Researcher: The target is a Pop8-like domain-containing protein of ribonucleases P/MRP, from Agaricomycetes: MQHPFRSDYHYILLSVSPPNVDALALRKKLQDALTQSFGLTSSSIFIDILWIADKGEQFVIRVNKEDGAKLLAAIVAWSDPPRFSLVKESPFLPSLLQEGA

The starting design is a 66-residue minibinder: SEKRRIYRRGLRQFLKKLEYLEKQGPEALPKTLEMPVGADKFKTVNVPDMDVDFNLKAGVEEYLSQ

Folding the sequences together gives this model.
């Protein structure tokens, strides 16, 4: 069993509308959604932005494995722009961005 | 197929890079990595606040074992 600095991660490909290339804004809005659904206790959930498409229509995040379900529930319940949708999730990061397959 | 073979070769080289970076410690880690996403295709991904991501390395190893 590892201490809190080594954890299992989930990688999630999300779409966003309207498109946005600003990682800080995307992270903030996702955190806002978590706070709306689960309150201030969600402040311990970290969200790492690993990649953003050039046009900003999609991006990849990394979260702790146990937080993935909360994040997905929060974006489903989130009613304001920007709107987030799940595209794909995977334990294998390259598969989220795979081309030619 | 040829594309699958090329992709797998790229992933093996990426795995060697990840193993090398594990040895370097957190202060020497790059801000980004060029990650294979297809035959001779790469995407630049961020390496925020992490040692070489254990799940990234493990995922590549699992894929290659198949």
């Amino acid at each position: 069993m590892q201490h809190p600095f080594r954890s299992d991660y989930h990688y999630i490909l999300l779409s966003v509308s309207p498109p946005n290339v600003d990682a800080l804004a995307l992270r903030k809005k996702l955190q806002d959604a978590l706070t709306q659904s689960f309150g201030l206790t969600s402040s311990s959930i970290f969200i790492d932005i690993l990649w953003i498409a050039d046009k900003g229509e999609q991006f990849v995040i990394r979260v702790n494995k146990e937080d993935g379900a909360k994040l997905l529930a929060a974006i489903v319940a989130w009613s304001d722009p920007p709107r987030f949708s799940l595209v794909k999730e995977s334990p294998f990061l390259p598969s989220l961005l795979q081309e030619g397959a | 197929s040829e594309k699958r073979r090329i992709y797998r070769r790229g992933l093996r080289q990426f795995l060697k890079k990840l193993e090398y970076l594990e040895k370097q410690g957190p202060e020497a880690l790059p801000k980004t990595l060029e990650m294979p996403v297809g035959a001779d295709k790469f995407k630049t991904v961020n390496v925020p606040d992490m040692d070489v991501d254990f799940n990234l390395k493990a995922g590549v190893e699992e894929y290659l074992s198949q």

Where do they meet?

Modeller: Binder strand 2 pairs with the target strand at L50. Helix 2 lies against target Y9, Y11, F92 and L93, while strand 1 covers L93, P94 and L97 and reaches E99. All structures and outcomes here are computed, not measured.

Researcher: Is N46->D, in binder strand 2, deleterious to binding?

Modeller: Yes, it is predicted to be. Aspartate keeps the backbone pairing and packing with target L50 but loses the hydrogen bond to the I49 backbone. It lacks asparagine's amide donor and puts a charge beside a hydrophobic residue, either of which may hurt.

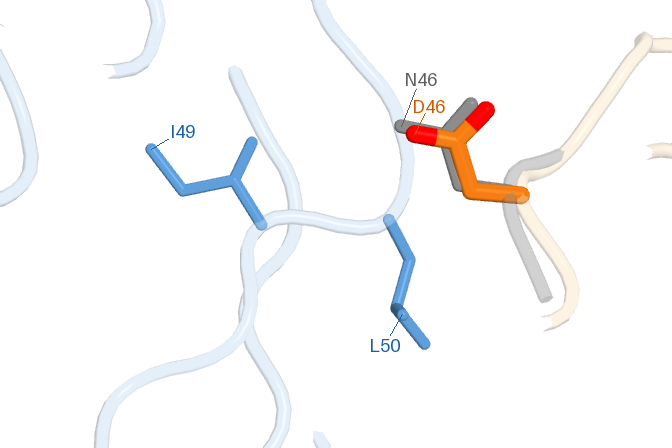
Close-up of N46->D by target I49 and L50, with the old side chain gray, the new one orange and target residues blue. These views use one predicted model apiece and draw its polar contacts as dashes; a bond that most other predictions lack is treated as absent in the text.

Researcher: Predict the consequence of N46->Y for target engagement.

Modeller: Probably stronger engagement. Tyrosine also gives up the I49 bond and keeps the L50 contacts, but it reaches target W51, and binder L56 now meets P94. A ring plausibly suits this nonpolar patch. This becomes the best design so far.

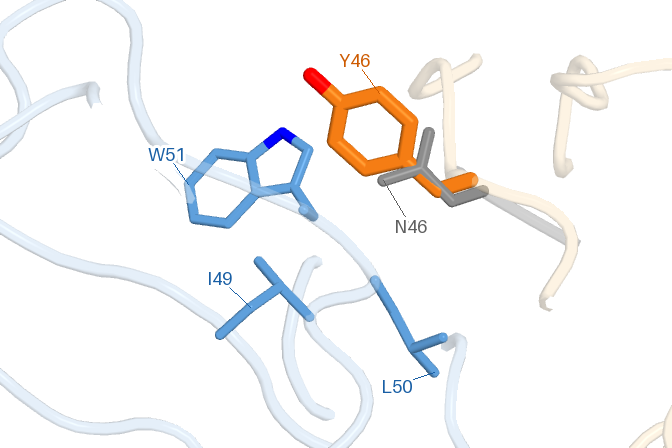
N46->Y beside target I49, L50 and W51.

Researcher: Is binding better after F54->Y, in helix 2, or not?

Modeller: Better, by the prediction, and the edit carries forward alongside Y46. Phenylalanine rests against target H3 in the preceding design, whereas tyrosine has no lasting contact. Its hydroxyl may suit an exposed position, but the contacts don't explain the gain.

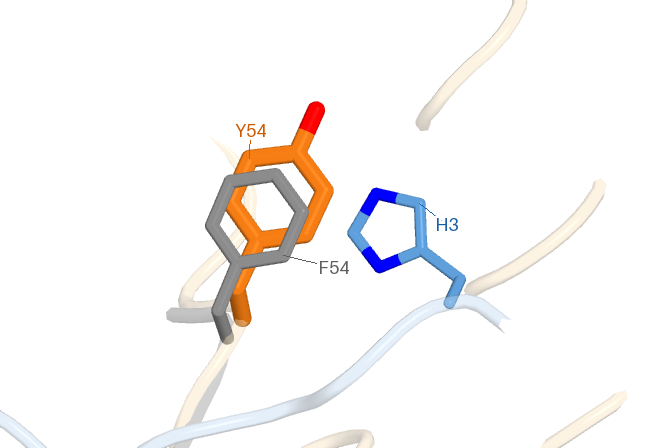
F54->Y near target H3.

Researcher: Does Y46->E harm binding?

Modeller: Yes, the predicted harm is large. Backbone pairing and packing with target L50 both survive, so the likely problem is trading a ring for a charge on a hydrophobic surface. That fits the aspartate result too.

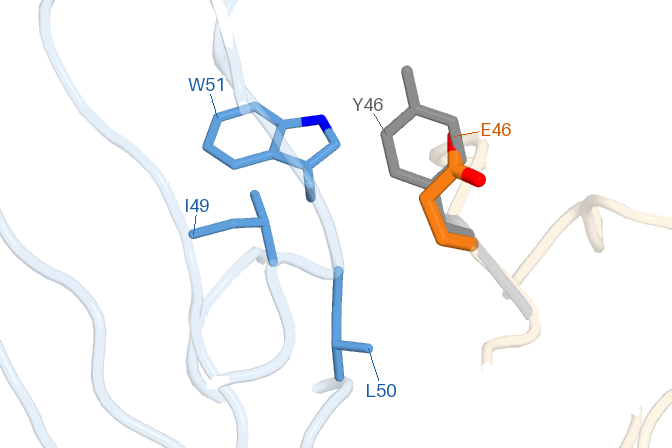
Y46->E beside target I49, L50 and W51.

Researcher: What should K3->Q, in helix 1, do to engagement?

Modeller: Probably nothing much. Lysine only grazes target A101 and glutamine finds no steady partner, so this charge seems dispensable. The best design so far keeps K3.

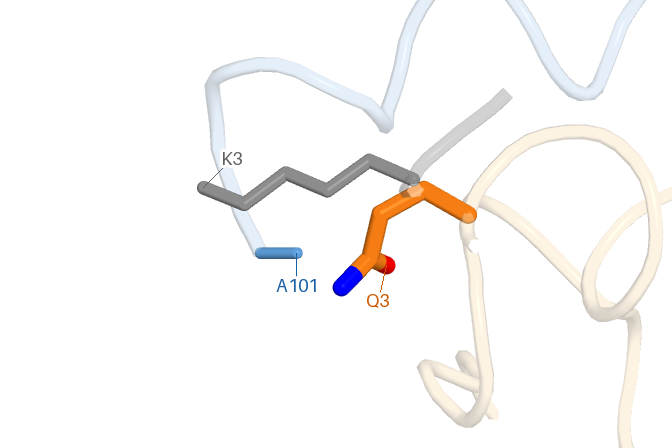
K3->Q near target A101.

Researcher: Does L11->F, in the same helix, improve binding or not?

Modeller: Not. It's predicted to be far worse. Binder L11 touches target F92 in the starting design but has no consistent contact in the best design so far. With phenylalanine, the binder cannot be placed reliably. Perhaps the ring disturbs the binder's own packing.

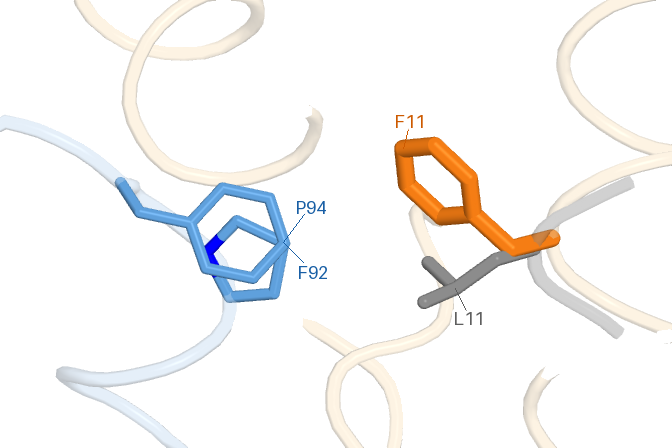
L11->F near target F92 and P94, with the variant overlaid on the earlier design's pose.

Researcher: Is L11->A detrimental?

Modeller: Yes, severely so in the prediction, and again the binding position is uncertain. Since both enlarging and shrinking this side chain cost so much, leucine may support the fold that presents the interface.

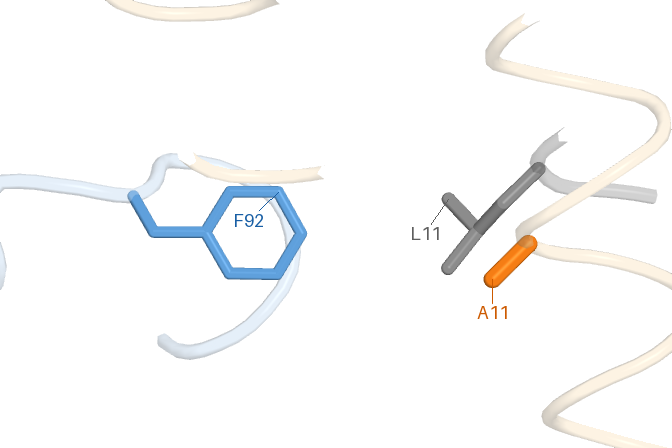
L11->A near target F92.

Researcher: Predict how T44->E, in strand 2, affects engagement.

Modeller: Probably much weaker engagement. Both residues just brush target L50 and W51, but contacts change elsewhere. Binder D53 loses Y9 and its hydrogen bond to Y11, and P48 leaves D48, although D49 gains a salt bridge to R62 and D51 meets Y9. Threonine favors strands, so replacing it may unsettle the neighboring segment.

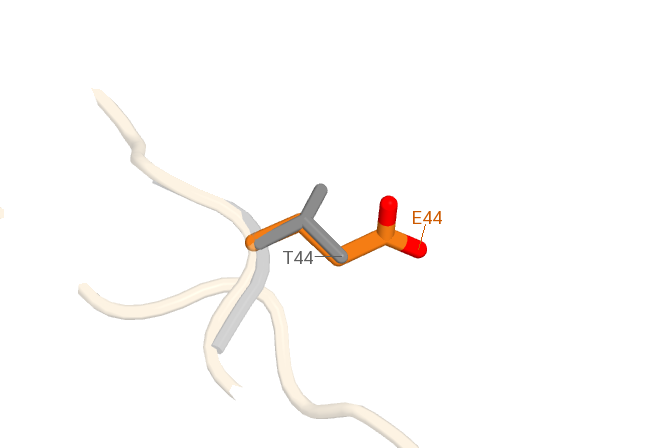
T44->E, with no target residue near enough to be drawn.

Researcher: Is binding better after Y46->F, or not?

Modeller: Not better; the prediction is about unchanged. Phenylalanine keeps the backbone pairing and spreads over target I49, L50, W51 and I52, with no net benefit. The ring appears to matter more than the hydroxyl. Y46 stays.

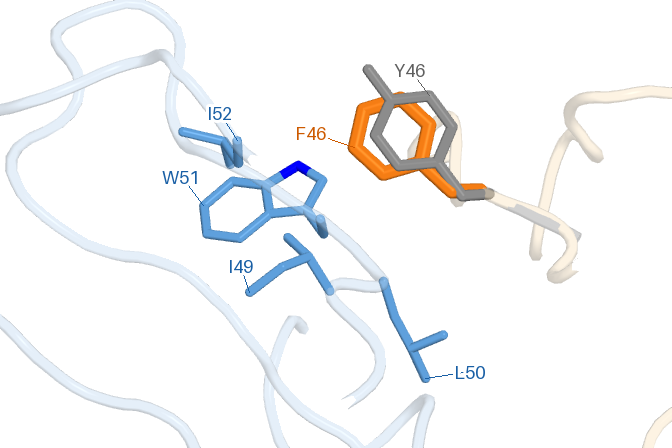
Y46->F beside target I49, L50, W51 and I52.

Researcher: Is L56->W, in helix 2, deleterious?

Modeller: Yes, strongly, as modelled. Leucine nestles against target L93 and P94 while its backbone hydrogen-bonds to Y11. Tryptophan touches Y11, L50 and L93 but loses that bond and P94, suggesting it is too bulky to seat the helix the same way.

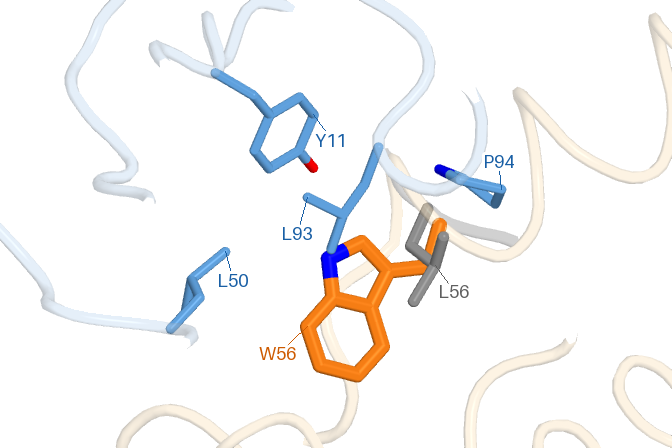
L56->W among target Y11, L50, L93 and P94.

Researcher: What is the consequence of L56->G?

Modeller: Probably far weaker engagement. The Y11 bond remains, but the packing on L93 and P94 goes and the binder shifts. Its M35 gains L97 and V60 gains F92 and P94, yet D53 loses its salt bridge to R62 and N55 leaves Y9. Glycine likely leaves a gap and loosens the helix.

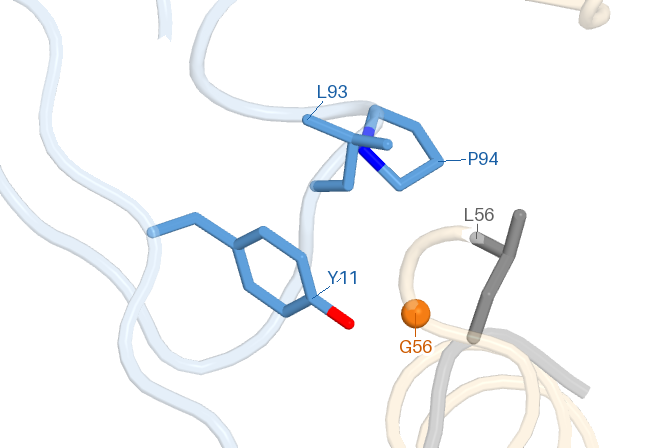
L56->G beside target Y11, L93 and P94.

Researcher: Does F42->Y, in strand 2, bind better or not?

Modeller: Not better; predicted binding is about level. Neither ring stays in contact with the target, so the hydroxyl presumably has little to affect. F42 remains.

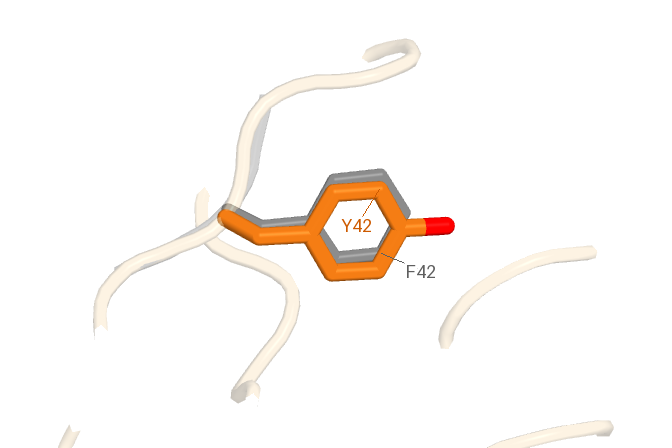
F42->Y, with no target residue within drawing range.

Researcher: Does G59->I, in helix 2, damage binding?

Modeller: Yes, the computed loss is large. Glycine only skims target F92. Isoleucine packs against it, but binder L56 loses P94 and its backbone bond to Y11. The added side chain probably props the helix away from the target.

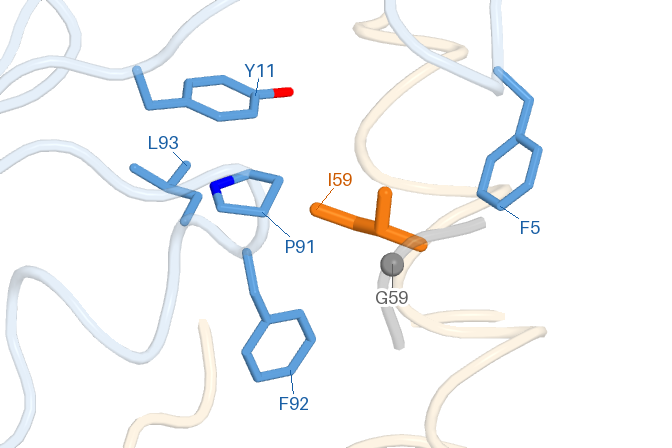
G59->I among target F5, Y11, P91, F92 and L93.

Researcher: Predict the effect of L56->M on engagement.

Modeller: Probably much weaker engagement. Methionine preserves the Y11 backbone bond but not the contacts with L93 and P94. Taken with tryptophan and glycine, this suggests the spot needs leucine's branched shape as well as its hydrophobicity.

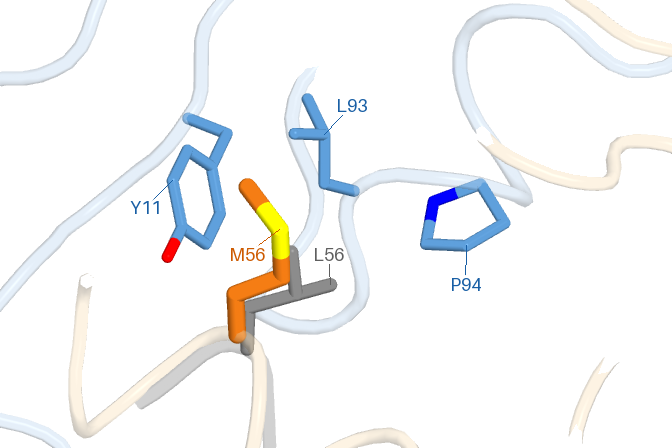
L56->M beside target Y11, L93 and P94.

Researcher: Is binding better after L11->V, or not?

Modeller: Not. It's far worse in the prediction. Valine touches target F92, as does binder V60 now, but P48 loses D48 and L50, and L56 loses P94. Such distant changes fit the idea that L11 holds the binder in shape.

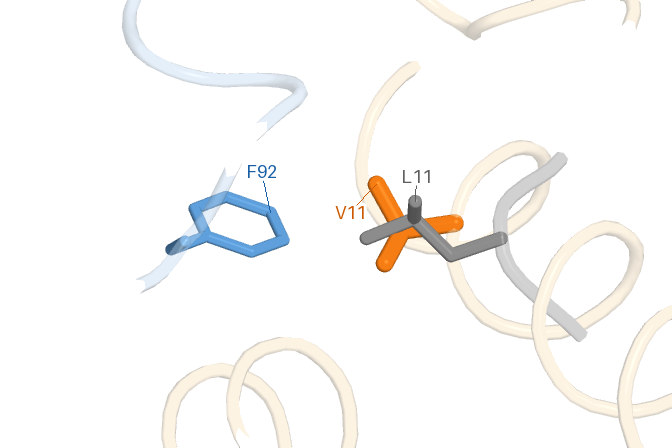
L11->V near target F92.

Researcher: Is V45->A, in strand 2, deleterious?

Modeller: Yes, it is expected to weaken binding. Valine lightly touches target L50, W51 and L97; alanine reaches only L50, though binder Y46 gains I49. Less hydrophobic cover and a weaker preference for strands could both contribute.

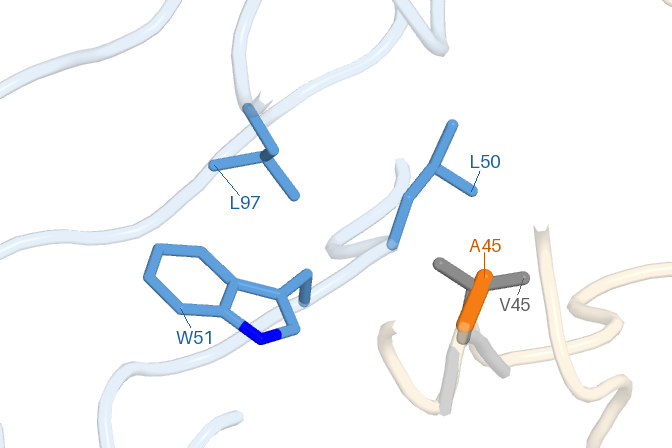
V45->A near target L50, W51 and L97.

Researcher: What would E61->Y, in helix 2, mean for engagement?

Modeller: Probably no change. Neither side chain settles against the target, so the ring seems to have nothing to grip. The best design so far keeps E61.

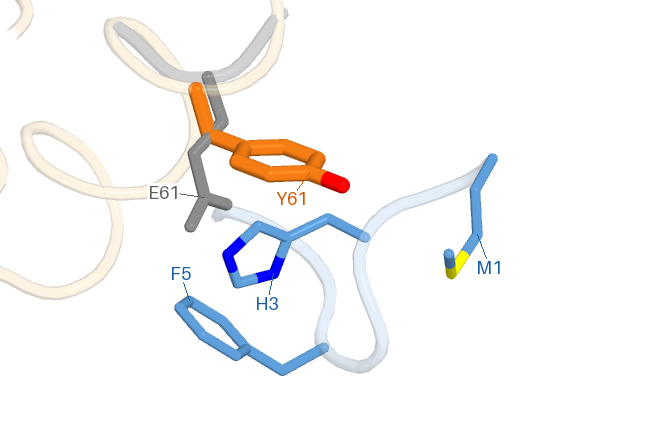
E61->Y near target M1, H3 and F5.

Researcher: Is binding better after Y63->I, in helix 2, or not?

Modeller: Better, yes, as predicted, and the edit is kept. Tyrosine lies against target F92, whereas isoleucine meets P94 and Q98 as the binder repositions. Binder V37 gains packing on Q98 and E99, and K41 forms a salt bridge to E99. Meanwhile M35 leaves L93, P48 leaves D48 and D53 leaves Y9. The smaller side chain may let the binder settle toward the target's C-terminal tail.

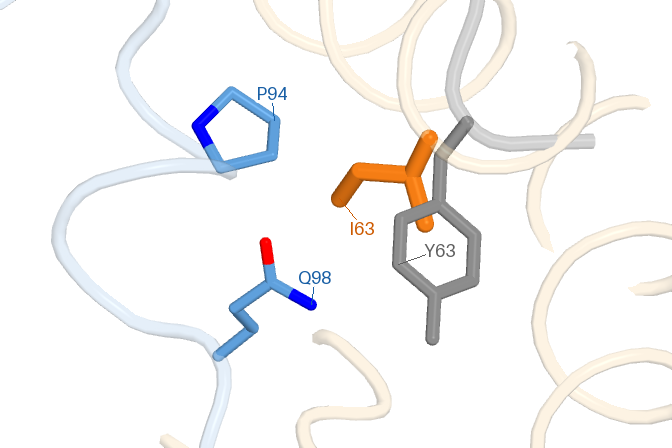
Y63->I beside target P94 and Q98, with the old binder overlaid on the new pose.

Researcher: Which design is best overall?

Modeller: The one carrying N46->Y/F54->Y/Y63->I. It is predicted to bind far better than the start, with a confidently modelled interface. Its sequence is: SEKRRIYRRGLRQFLKKLEYLEKQGPEALPKTLEMPVGADKFKTVYVPDMDVDYNLKAGVEEILSQ

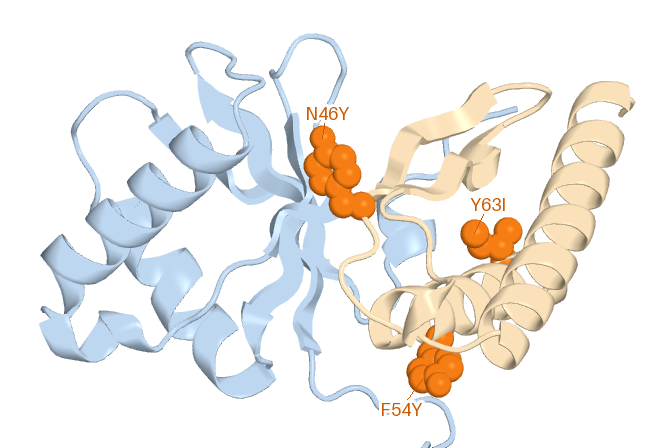
The whole final complex, with the target pale blue, the binder pale orange and side chains that differ from the start as orange spheres.

Researcher: What does this target want from a binder?

Modeller: The predictions favor a strand paired with target L50, carrying an aromatic ring at binder position 46, with T44 and V45 retained. They also favor close hydrophobic cover of target L93, P94 and L97, shared among binder M35, V37, L56, V60 and I63. Position 56 prefers leucine, 59 does better with glycine than isoleucine, and 63 with isoleucine than tyrosine. Away from steady contact, L11 and Y54 are favored.

Polar contacts border this patch in the final model, though their individual worth is untested. Binder K41 and K43 pair with target E99, D49 pairs with R62, and hydrogen bonds link Y7 to Q98, V37 to E99, and N55 to the P91 and L93 backbone.

The predictions argue against acids at binder positions 44 and 46, trimming V45, adding bulk at 59, and replacing either L11 or L56, even where the new side chain picks up a contact of its own.